# Reading a nanobody interface on a DUF5339 domain, one substitution at a time

F101 is one of only three aromatic residues in a target site otherwise built mostly from leucines, alanines and small polar side chains. Y31 and F95 are the other two. The site is largely helical, and charged residues such as E71, D76, K103 and D107 are scattered among the greasy ones. It belongs to a DUF5339 domain-containing protein from Morganellaceae, and the binder is a nanobody. Every effect on binding described here rests on a computed judgement of a modelled interface, not on an experiment.

Target: MKRLLLAFCLTPVLAMAENAPLNISELANDYCEITGQTLSEAYSTNKTNSELTQATIAKLKSENVDLKQLETLESDLRQNLATAIDAIRSNKSNFANEADFQKSLNDSISACKLQTELLLNKS

Starting nanobody: EVQLQASGGGLVQAGGSLRLSCAASGRTFSRYPMAWFRQAPGKEREFVTAILFNGGGTSYTDSVKGRFTISRDNAKNTVYLEMNSLKPEDTAVYYCATSRRRIIMFFFIDVAYDYWGQGTQVTVSS

Predicted starting complex, target first:
């Protein structure tokens, strides 16, 4: 048995054990879907801004969405979510109906996923 | 710091065309979303269209689909809005905007954007 085979086998294990690769597709999907669902609920429910914001942050944490990798401070996300929820509720009349809103939201979620993946790949 | 300069507005008859420009300075625009919003007198600012970072795609509000086209010239750090088949209801001040964040999850609303041009007036006569 040549010792070179043992050294080769240990190197990949150490790399994976020390720093697991970032799964950018999963990160982008979870971030954009979780925050998108919050905005959908802002439109369709009477949950308070505080309830929606807190639930969003809790969901992001439970799904292991690392805001540092997104270059996002939790405090900034909380402020933006609160502002966005208020903006949706004060501008419901800008949408003809819930289907019109949901179409725009779905387009925004798709753009969020693509944009997040492209930025995380950092060409 | 980021500065945006919107231009190209004017008076046009219904059915006419205009091209708006938004020149950006202070950063490389290609990595950031850029949007056009408009505000008619006495109304709230409304989303018109956005272009995502280079290769990221575009989105339009339903009332302008098929008539308006957003495009980007990265060499000039400039975004364009081609407006065709203009209607009197398109009369507004048009603003270009971008965000300090590269990733904004609901880009159709003005509160997501931190940097705004001063706007350019579009007037469509009947």
């Amino acid at each position: 048995m040549k010792r070179l085979l043992l050294a080769f086998c240990l190197t990949p294990v150490l790399a994976m054990a020390e720093n697991a690769p970032l799964n950018i597709s999963e990160l982008a999907n979870d971030y954009c879907e979780i925050t998108g669902q919050t905005l959908s609920e802002a439109y369709s429910t009477n949950k308070t801004n505080s309830e929606l914001t807190q639930a969003t942050i809790a969901k992001l944490k439970s799904e292991n969405v690392d805001l540092k990798q997104l270059e996002t401070l939790e405090s900034d996300l909380r402020q933006n979510l609160a502002t966005a929820i208020d903006a949706i509720r004060s501008n419901k009349s800008n949408f003809a109906n819930e289907a019109d809103f949901q179409k725009s939201l779905n387009d925004s979620i798709s753009a969020c996923k693509l944009q997040t993946e492209l930025l995380l790949n950092k060409s | 710091e980021v500065q945006l300069q919107a231009s190209g507005g004017g008076l046009v008859q219904a059915g006419g065309s205009l091209r708006l420009s938004c020149a950006a300075s202070g950063r490389t625009f290609s990595r950031y979303p850029m949007a056009w919003f408009r505000q008619a007198p006495g109304k709230e600012r409304e989303f018109v269209t956005a272009i995502l970072f280079n290769g990221g795609g575009t989105s339009y509000t339903d009332s302008v689909k098929g008539r308006f086209t957003i495009s980007r010239d990265n060499a000039k750090n400039t975004v364009y809005l081609e407006m065709n088949s203009l209607k009197p209801e398109d009369t507004a001040v048009y603003y270009c905007a971008t965000s300090r964040r590269r990733i904004i999850m609901f880009f159709f609303i003005d509160v997501a954007y931190d940097y705004w041009g001063q706007g350019t007036q579009v007037t469509v006569s009947s």

Residues are numbered sequentially along each chain, not by an antibody scheme. In the starting model, the long CDR3 supplies most of the contacts. Binder I103, M105, F106, F107 and I109 lie against the target's helices, while L52 and F53 in CDR2 cover target A111, L114, Q115 and L118. Each trial below modifies the running best, meaning the best design found up to that point.

## Trial 1: L52F, I104V, F108L

Change: L52F in CDR2, with I104V and F108L in CDR3. Predicted effect on the binder's hold on the target: tighter. All three substitutions carry forward.

L52 rests on target A111, and F52 covers both A111 and Q115. I104 has no lasting contact, whereas V104 makes a backbone hydrogen bond to Q115. F108 only grazes F95, F101 and S104 before the change, and L108 settles against S104. The larger aromatic ring at 52 may help by covering more of the helix, but the three substitutions arrive together and none can be credited alone.

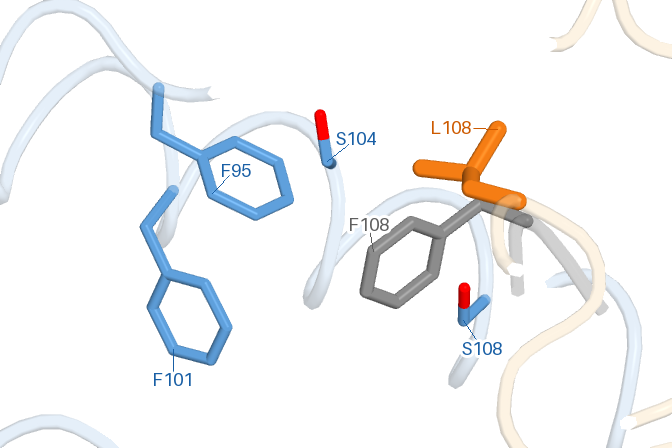
Close-up of F108L, with the old side chain in gray, the new one in orange and target residues F95, F101, S104 and S108 in blue. In every panel, a dashed line is a polar contact in that particular model; the text goes by what most predictions agree on, which may be fewer bonds.

## Trial 2: M105L

In our computational screen, M105L, in the middle of CDR3, is predicted to strengthen binding by a large margin. It joins the running best.

M105 touches target T35 and L39. L105 keeps T35, gives up L39, and gains Y31, N80 and L81. Leucine is as greasy as methionine but more compact and less flexible, which plausibly suits this mixed patch better. The gain comes even though the V104 backbone hydrogen bond to Q115 is lost from the model. Because this is a single substitution, the predicted benefit belongs to position 105.

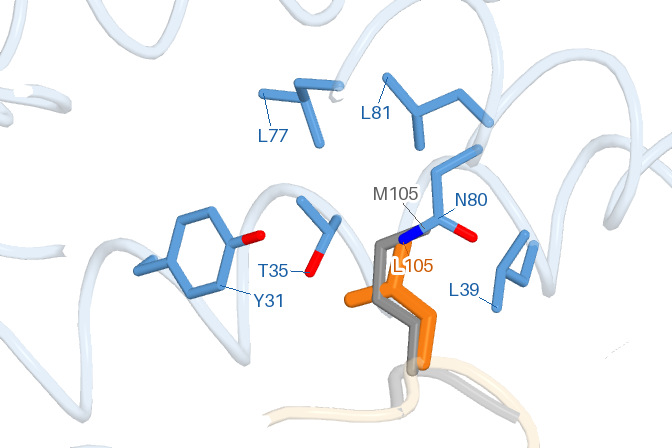
Close-up of M105L beside target residues Y31, T35, L39, L77, N80 and L81.

## Trial 3: F53P

Here is the call for F53P, in CDR2: predicted binding is about flat. The running best keeps F53.

F53 lies against target Q115, L118 and L119, and P53 retains only a light touch on L118. That is a real loss of greasy surface. However, the neighboring binder residue N54 now contacts L118, and V104 regains its backbone hydrogen bond to Q115. These gains may offset the loss, which would make this edge of the interface fairly forgiving.

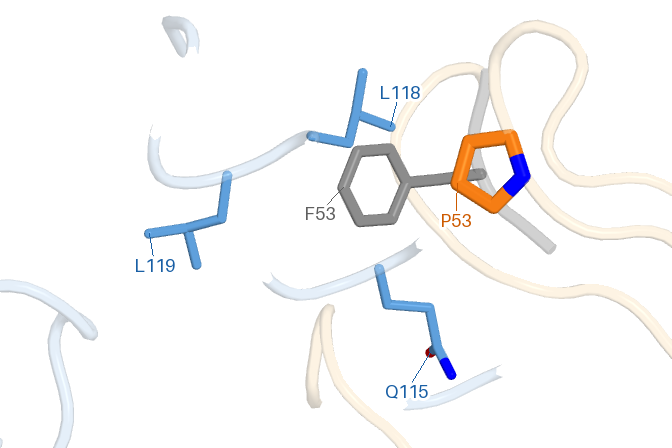
Close-up of F53P with target residues Q115, L118 and L119.

## Trial 4: F53W, I103T

Change: F53W in CDR2 and I103T in CDR3. Predicted effect on the binder's hold on the target: much looser. Neither substitution is kept.

W53 still covers target Q115 and L118 but loses L119. I103 sits on C112, Q115, T116 and L119, and T103 holds only the first two. Both changes therefore withdraw from L119. Threonine is also more polar than isoleucine, a likely disadvantage against a greasy neighbor, though the pair leaves the blame undivided.

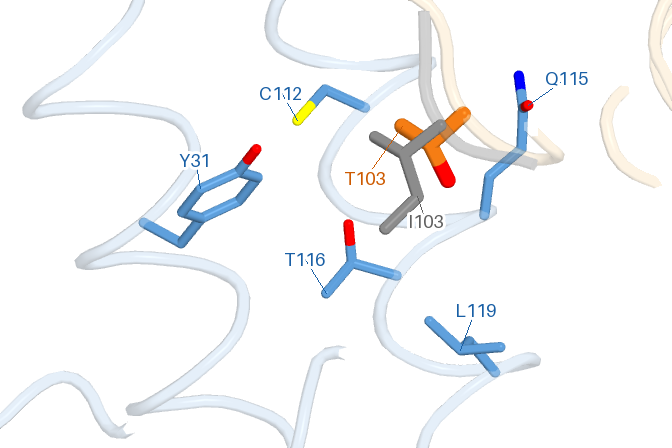
Close-up of I103T with target residues Y31, C112, Q115, T116 and L119.

## Trial 5: F53Y, G55S, R100Y

In our computational screen, the trio F53Y and G55S in CDR2 with R100Y in CDR3 is predicted to leave binding about unchanged. The running best stays as it is.

Y53 keeps target L118 but loses Q115 and L119. G55 barely reaches L118, and S55 reaches nothing. R100 forms a salt bridge with target D76 that Y100 cannot make, since tyrosine carries no positive charge. Binder R101 also pairs with D76 in the running best, which may be why losing R100 costs so little here. With three changes at once, small opposing effects could be hidden.

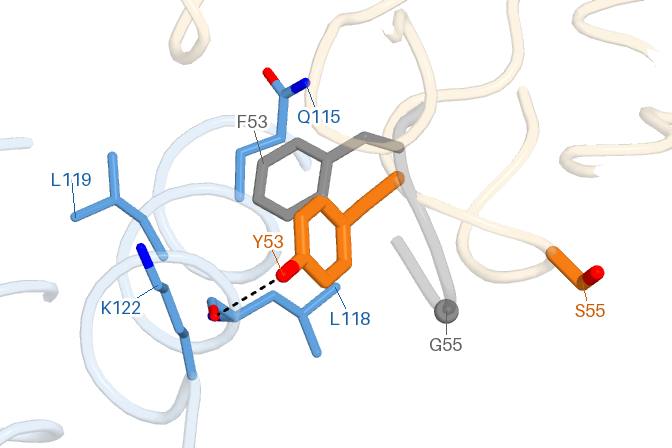
Close-up of F53Y and G55S with target residues Q115, L118, L119 and K122.

## Trial 6: R101N

Here is the call for R101N, in CDR3: predicted binding is down. R101 stays.

R101 makes a salt bridge with target D76 and lies against N80. N101 only brushes both. Asparagine is shorter and uncharged, so the likeliest cost is the lost attraction to D76. Binder R102 moves onto target E71 and V104 regains its backbone hydrogen bond to Q115, but neither appears to make up the difference.

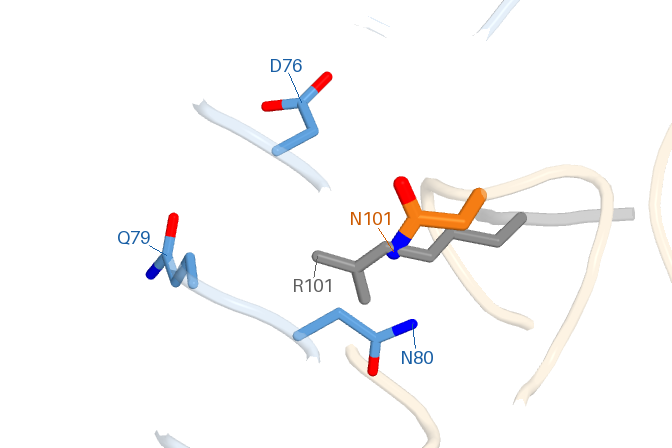
Close-up of R101N with target residues D76, Q79 and N80.

## Trial 7: F107P, I109F

Change: F107P and I109F, both in CDR3. Predicted effect on the binder's hold on the target: much tighter. Both substitutions enter the running best.

F107 covers target D107, S108 and A111. P107 keeps S108 and A111 and exchanges D107 for C112. The contacts at 109 change more: I109 touches only A87, while F109 meets I88, F101, S104, L105 and S108. A large aromatic side chain probably fills this partly greasy region better than isoleucine does. Still, the two substitutions are never separated, so the predicted gain belongs to the pair.

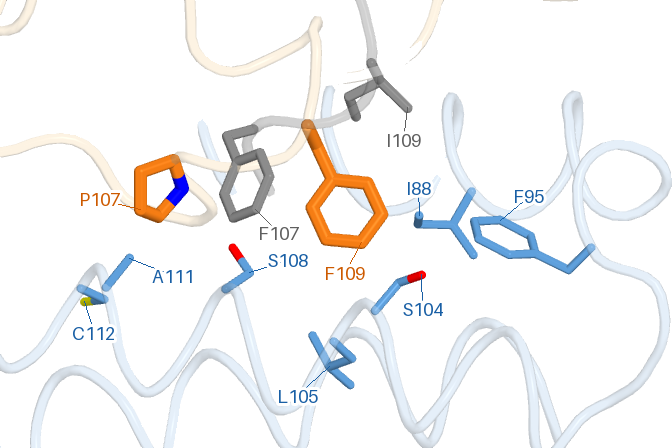
Close-up of I109F and F107P with target residues I88, F95, S104, L105, S108, A111 and C112.

## Trial 8: R101N, F106V

In our computational screen, R101N with F106V, both in CDR3, is predicted to weaken binding severely. The running best is unchanged.

N101 again loses the salt bridge with target D76. F106 spans T35, L39, L81 and A84, and V106 keeps only A84. Elsewhere, the salt bridge between binder D62 and target K103 disappears. Lost charge pairing and lost greasy surface could both contribute, and this trial cannot weigh them.

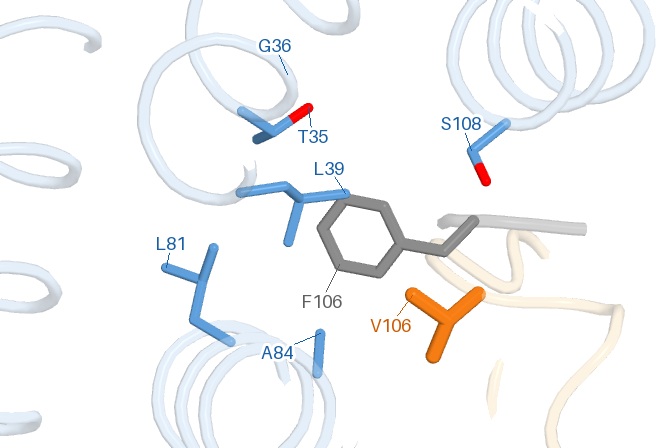
Close-up of F106V with target residues T35, G36, L39, L81, A84 and S108.

## Trial 9: F106V

Here is the call for F106V on its own: predicted binding is far down. F106 stays.

V106 holds target A84 and picks up I88, but T35, L39 and L81 are left uncovered. Valine is greasy yet much smaller than phenylalanine, so the probable problem is size rather than polarity. Binder R100 regains a salt bridge with target D76, without rescuing the prediction. This trial shows that the loss at 106 is damaging by itself.

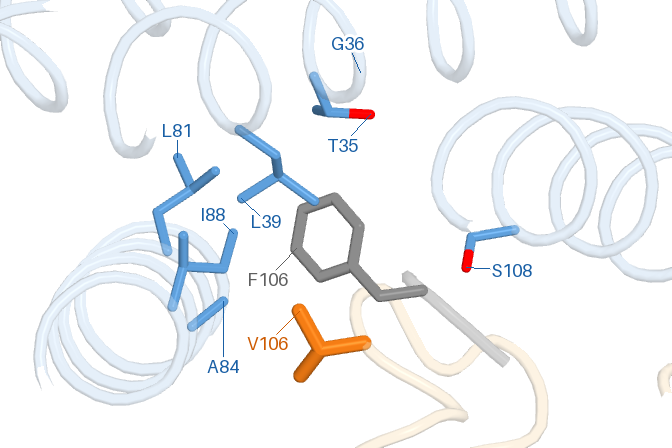
Close-up of F106V with target residues T35, G36, L39, L81, A84, I88 and S108.

## Trial 10: R102K, L105Y

Change: R102K and L105Y, both in CDR3. Predicted effect on the binder's hold on the target: much looser. Neither is adopted.

K102 preserves the salt bridge with target E71. Y105 keeps Y31 and T35 and adds L39, N80, L81 and A84, so it touches more of the target than L105 does. Binder F106, meanwhile, gives up L81 and gains L105 of the target. The contacts do not explain so large a predicted loss, and the trial does not say which substitution causes it. More contacts are evidently not always better.

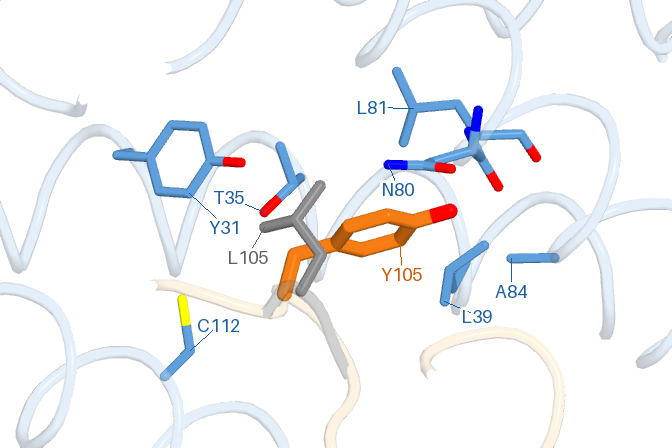
Close-up of L105Y with target residues Y31, T35, L39, N80, L81, A84 and C112.

## Trial 11: A112G

In our computational screen, A112G, late in CDR3, is predicted to leave binding about unchanged. The running best keeps A112.

Neither alanine nor glycine has a lasting target contact here. The only recorded difference is that binder F53 no longer touches target K122. A position facing away from the target would be expected to have little direct effect.

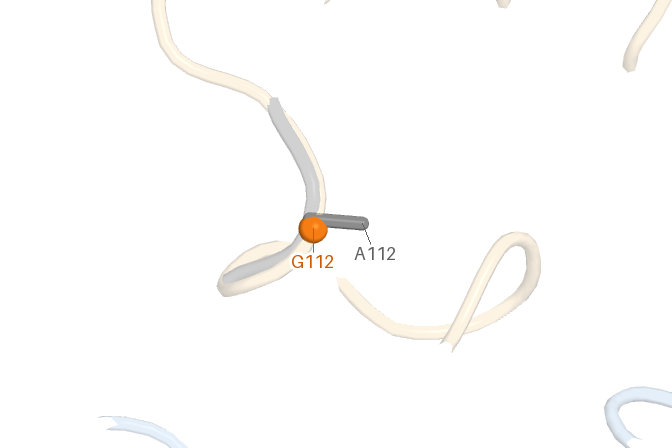
Close-up of A112G, where no target residue is close enough to be drawn.

## Trial 12: R101N

Here is the call for R101N, now tested alone in the current running best: predicted binding is far down. R101 remains.

As in trial 6, the salt bridge with target D76 gives way to faint touches on D76 and N80. New contacts from binder R102 to E71 and from L105 to L81 do not compensate. The loss of positive charge is again the simplest explanation. In this running best, R100 has no steady contact with D76, so R101 is the residue that holds it.

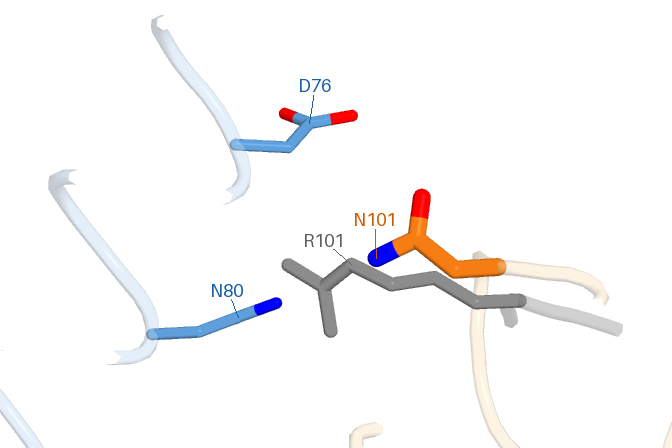
Close-up of R101N with target residues D76 and N80.

## Trial 13: F52L, F106L

Change: F52L in CDR2 and F106L in CDR3. Predicted effect on the binder's hold on the target: much looser. Both phenylalanines stay.

L52 retains all three of F52's target contacts: A111, L114 and Q115. L106 keeps L39 and A84 and gains I88, but loses T35 and L81. Leucine's smaller, non-aromatic side chain may fill the space around 106 less well, in line with F106V. The contribution of F52L remains unresolved.

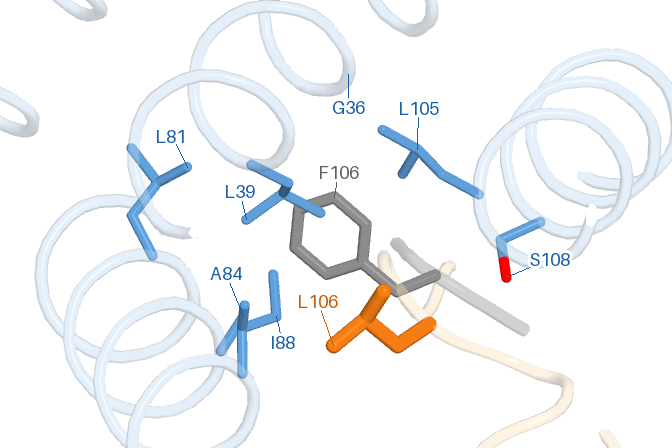
Close-up of F106L with target residues G36, L39, L81, A84, I88, L105 and S108.

## Trial 14: R101K

In our computational screen, R101K is predicted to weaken binding. The running best keeps arginine.

K101 retains both the positive charge and the salt bridge with target D76, and binder L105 even gains L81. The listed contacts therefore do not account for the loss. Charge may be necessary at 101, but it does not seem sufficient.

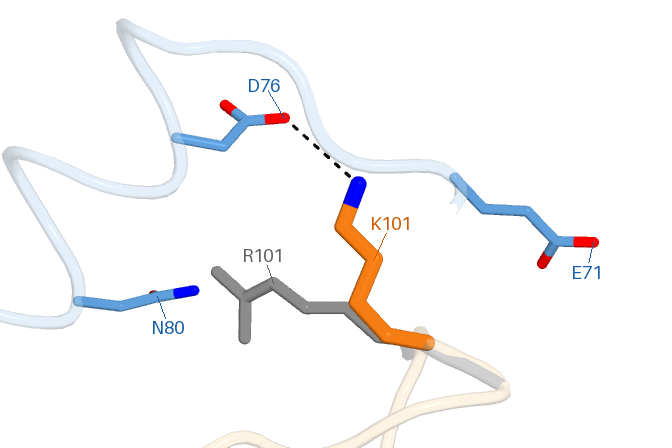
Close-up of R101K with target residues E71, D76 and N80.

## Trial 15: P33T, R100K, F106V

Here is the call for P33T in CDR1 with R100K and F106V in CDR3: predicted binding is far down. None is kept.

T33 gains only a faint touch on target Q115, and position 100 has no steady contact before or after. V106 again shrinks the F106 contact set to A84. The loss of greasy bulk at 106 is a plausible cause, given the result of F106V alone, but the other two substitutions are not tested separately.

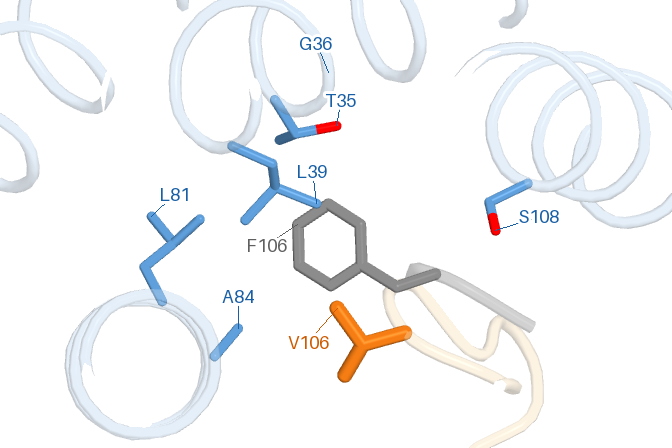
Close-up of F106V with target residues T35, G36, L39, L81, A84 and S108.

## Trial 16: G57I, V111T

Change: G57I in CDR2 and V111T in CDR3. Predicted effect on the binder's hold on the target: much looser. The running best is unchanged.

I57 turns a faint touch on target L114 and L118 into a firmer contact with L114. V111 covers T83, A84 and A87, while T111 only grazes T83 and A87. The binder also shifts its modelled position. Threonine's added polarity may suit the alanines poorly, but the shift and the paired substitution prevent a clean assignment.

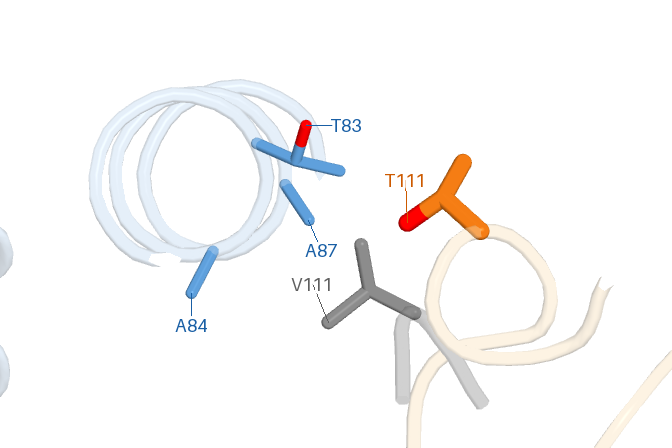
Close-up of V111T with target residues T83, A84 and A87.

## Trial 17: F53P, R100K, F106V

In our computational screen, F53P in CDR2 with R100K and F106V in CDR3 is predicted to weaken binding severely. None is adopted.

P53 keeps target L118 but loses K122, and K100, like R100, has no steady contact. V106 retains L39 and A84 but not T35 or L81. The modelled position shifts as well. The smaller side chain at 106 is again a likely contributor, although the combination does not isolate it.

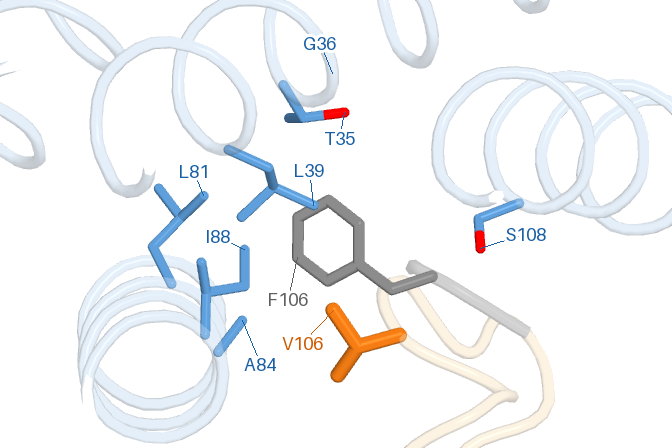
Close-up of F106V with target residues T35, G36, L39, L81, A84, I88 and S108.

## The overall best

The design reached in trial 7 remains the overall best, and its predicted binding is far stronger than that of the starting nanobody. It carries L52F, I104V, M105L, F107P, F108L and I109F.

Final nanobody: EVQLQASGGGLVQAGGSLRLSCAASGRTFSRYPMAWFRQAPGKEREFVTAIFFNGGGTSYTDSVKGRFTISRDNAKNTVYLEMNSLKPEDTAVYYCATSRRRIVLFPLFDVAYDYWGQGTQVTVSS

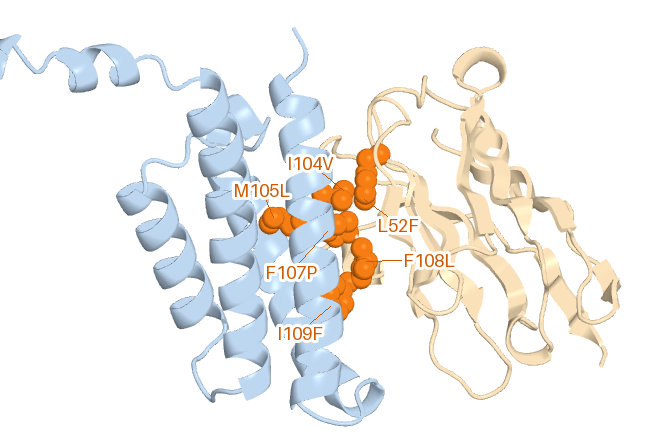
The whole final complex, with the target in pale blue, the binder in pale orange and the side chains that differ from the start shown as orange spheres.

## What this target wants from a binder

The predictions favor a CDR3 that presents greasy side chains of particular sizes, with arginine at its acidic edge. The clearest requirement is phenylalanine at binder 106, against target T35, L39, L81 and A84. Valine alone is predicted to be much worse there, and leucine also fares badly, though only alongside F52L.

Binder 101 favors arginine facing target D76. Asparagine is predicted to be worse in two backgrounds, and lysine is worse despite keeping the salt bridge. At 105, leucine is clearly preferred to methionine; tyrosine appears in a much weaker design, but only together with R102K.

Other preferences are less certain. Phenylalanine at 109 and proline at 107 are favored as a pair, and phenylalanine at 52 is supported only within combinations. Greasy residues at 103 and 111 look sensible, since both threonine substitutions occur in much weaker designs, each with a partner change.

Binder 53 seems more tolerant, and 112 accepts glycine with little predicted change. The main things to avoid are shrinking F106, replacing R101, and assuming that a larger side chain with more contacts must bind better.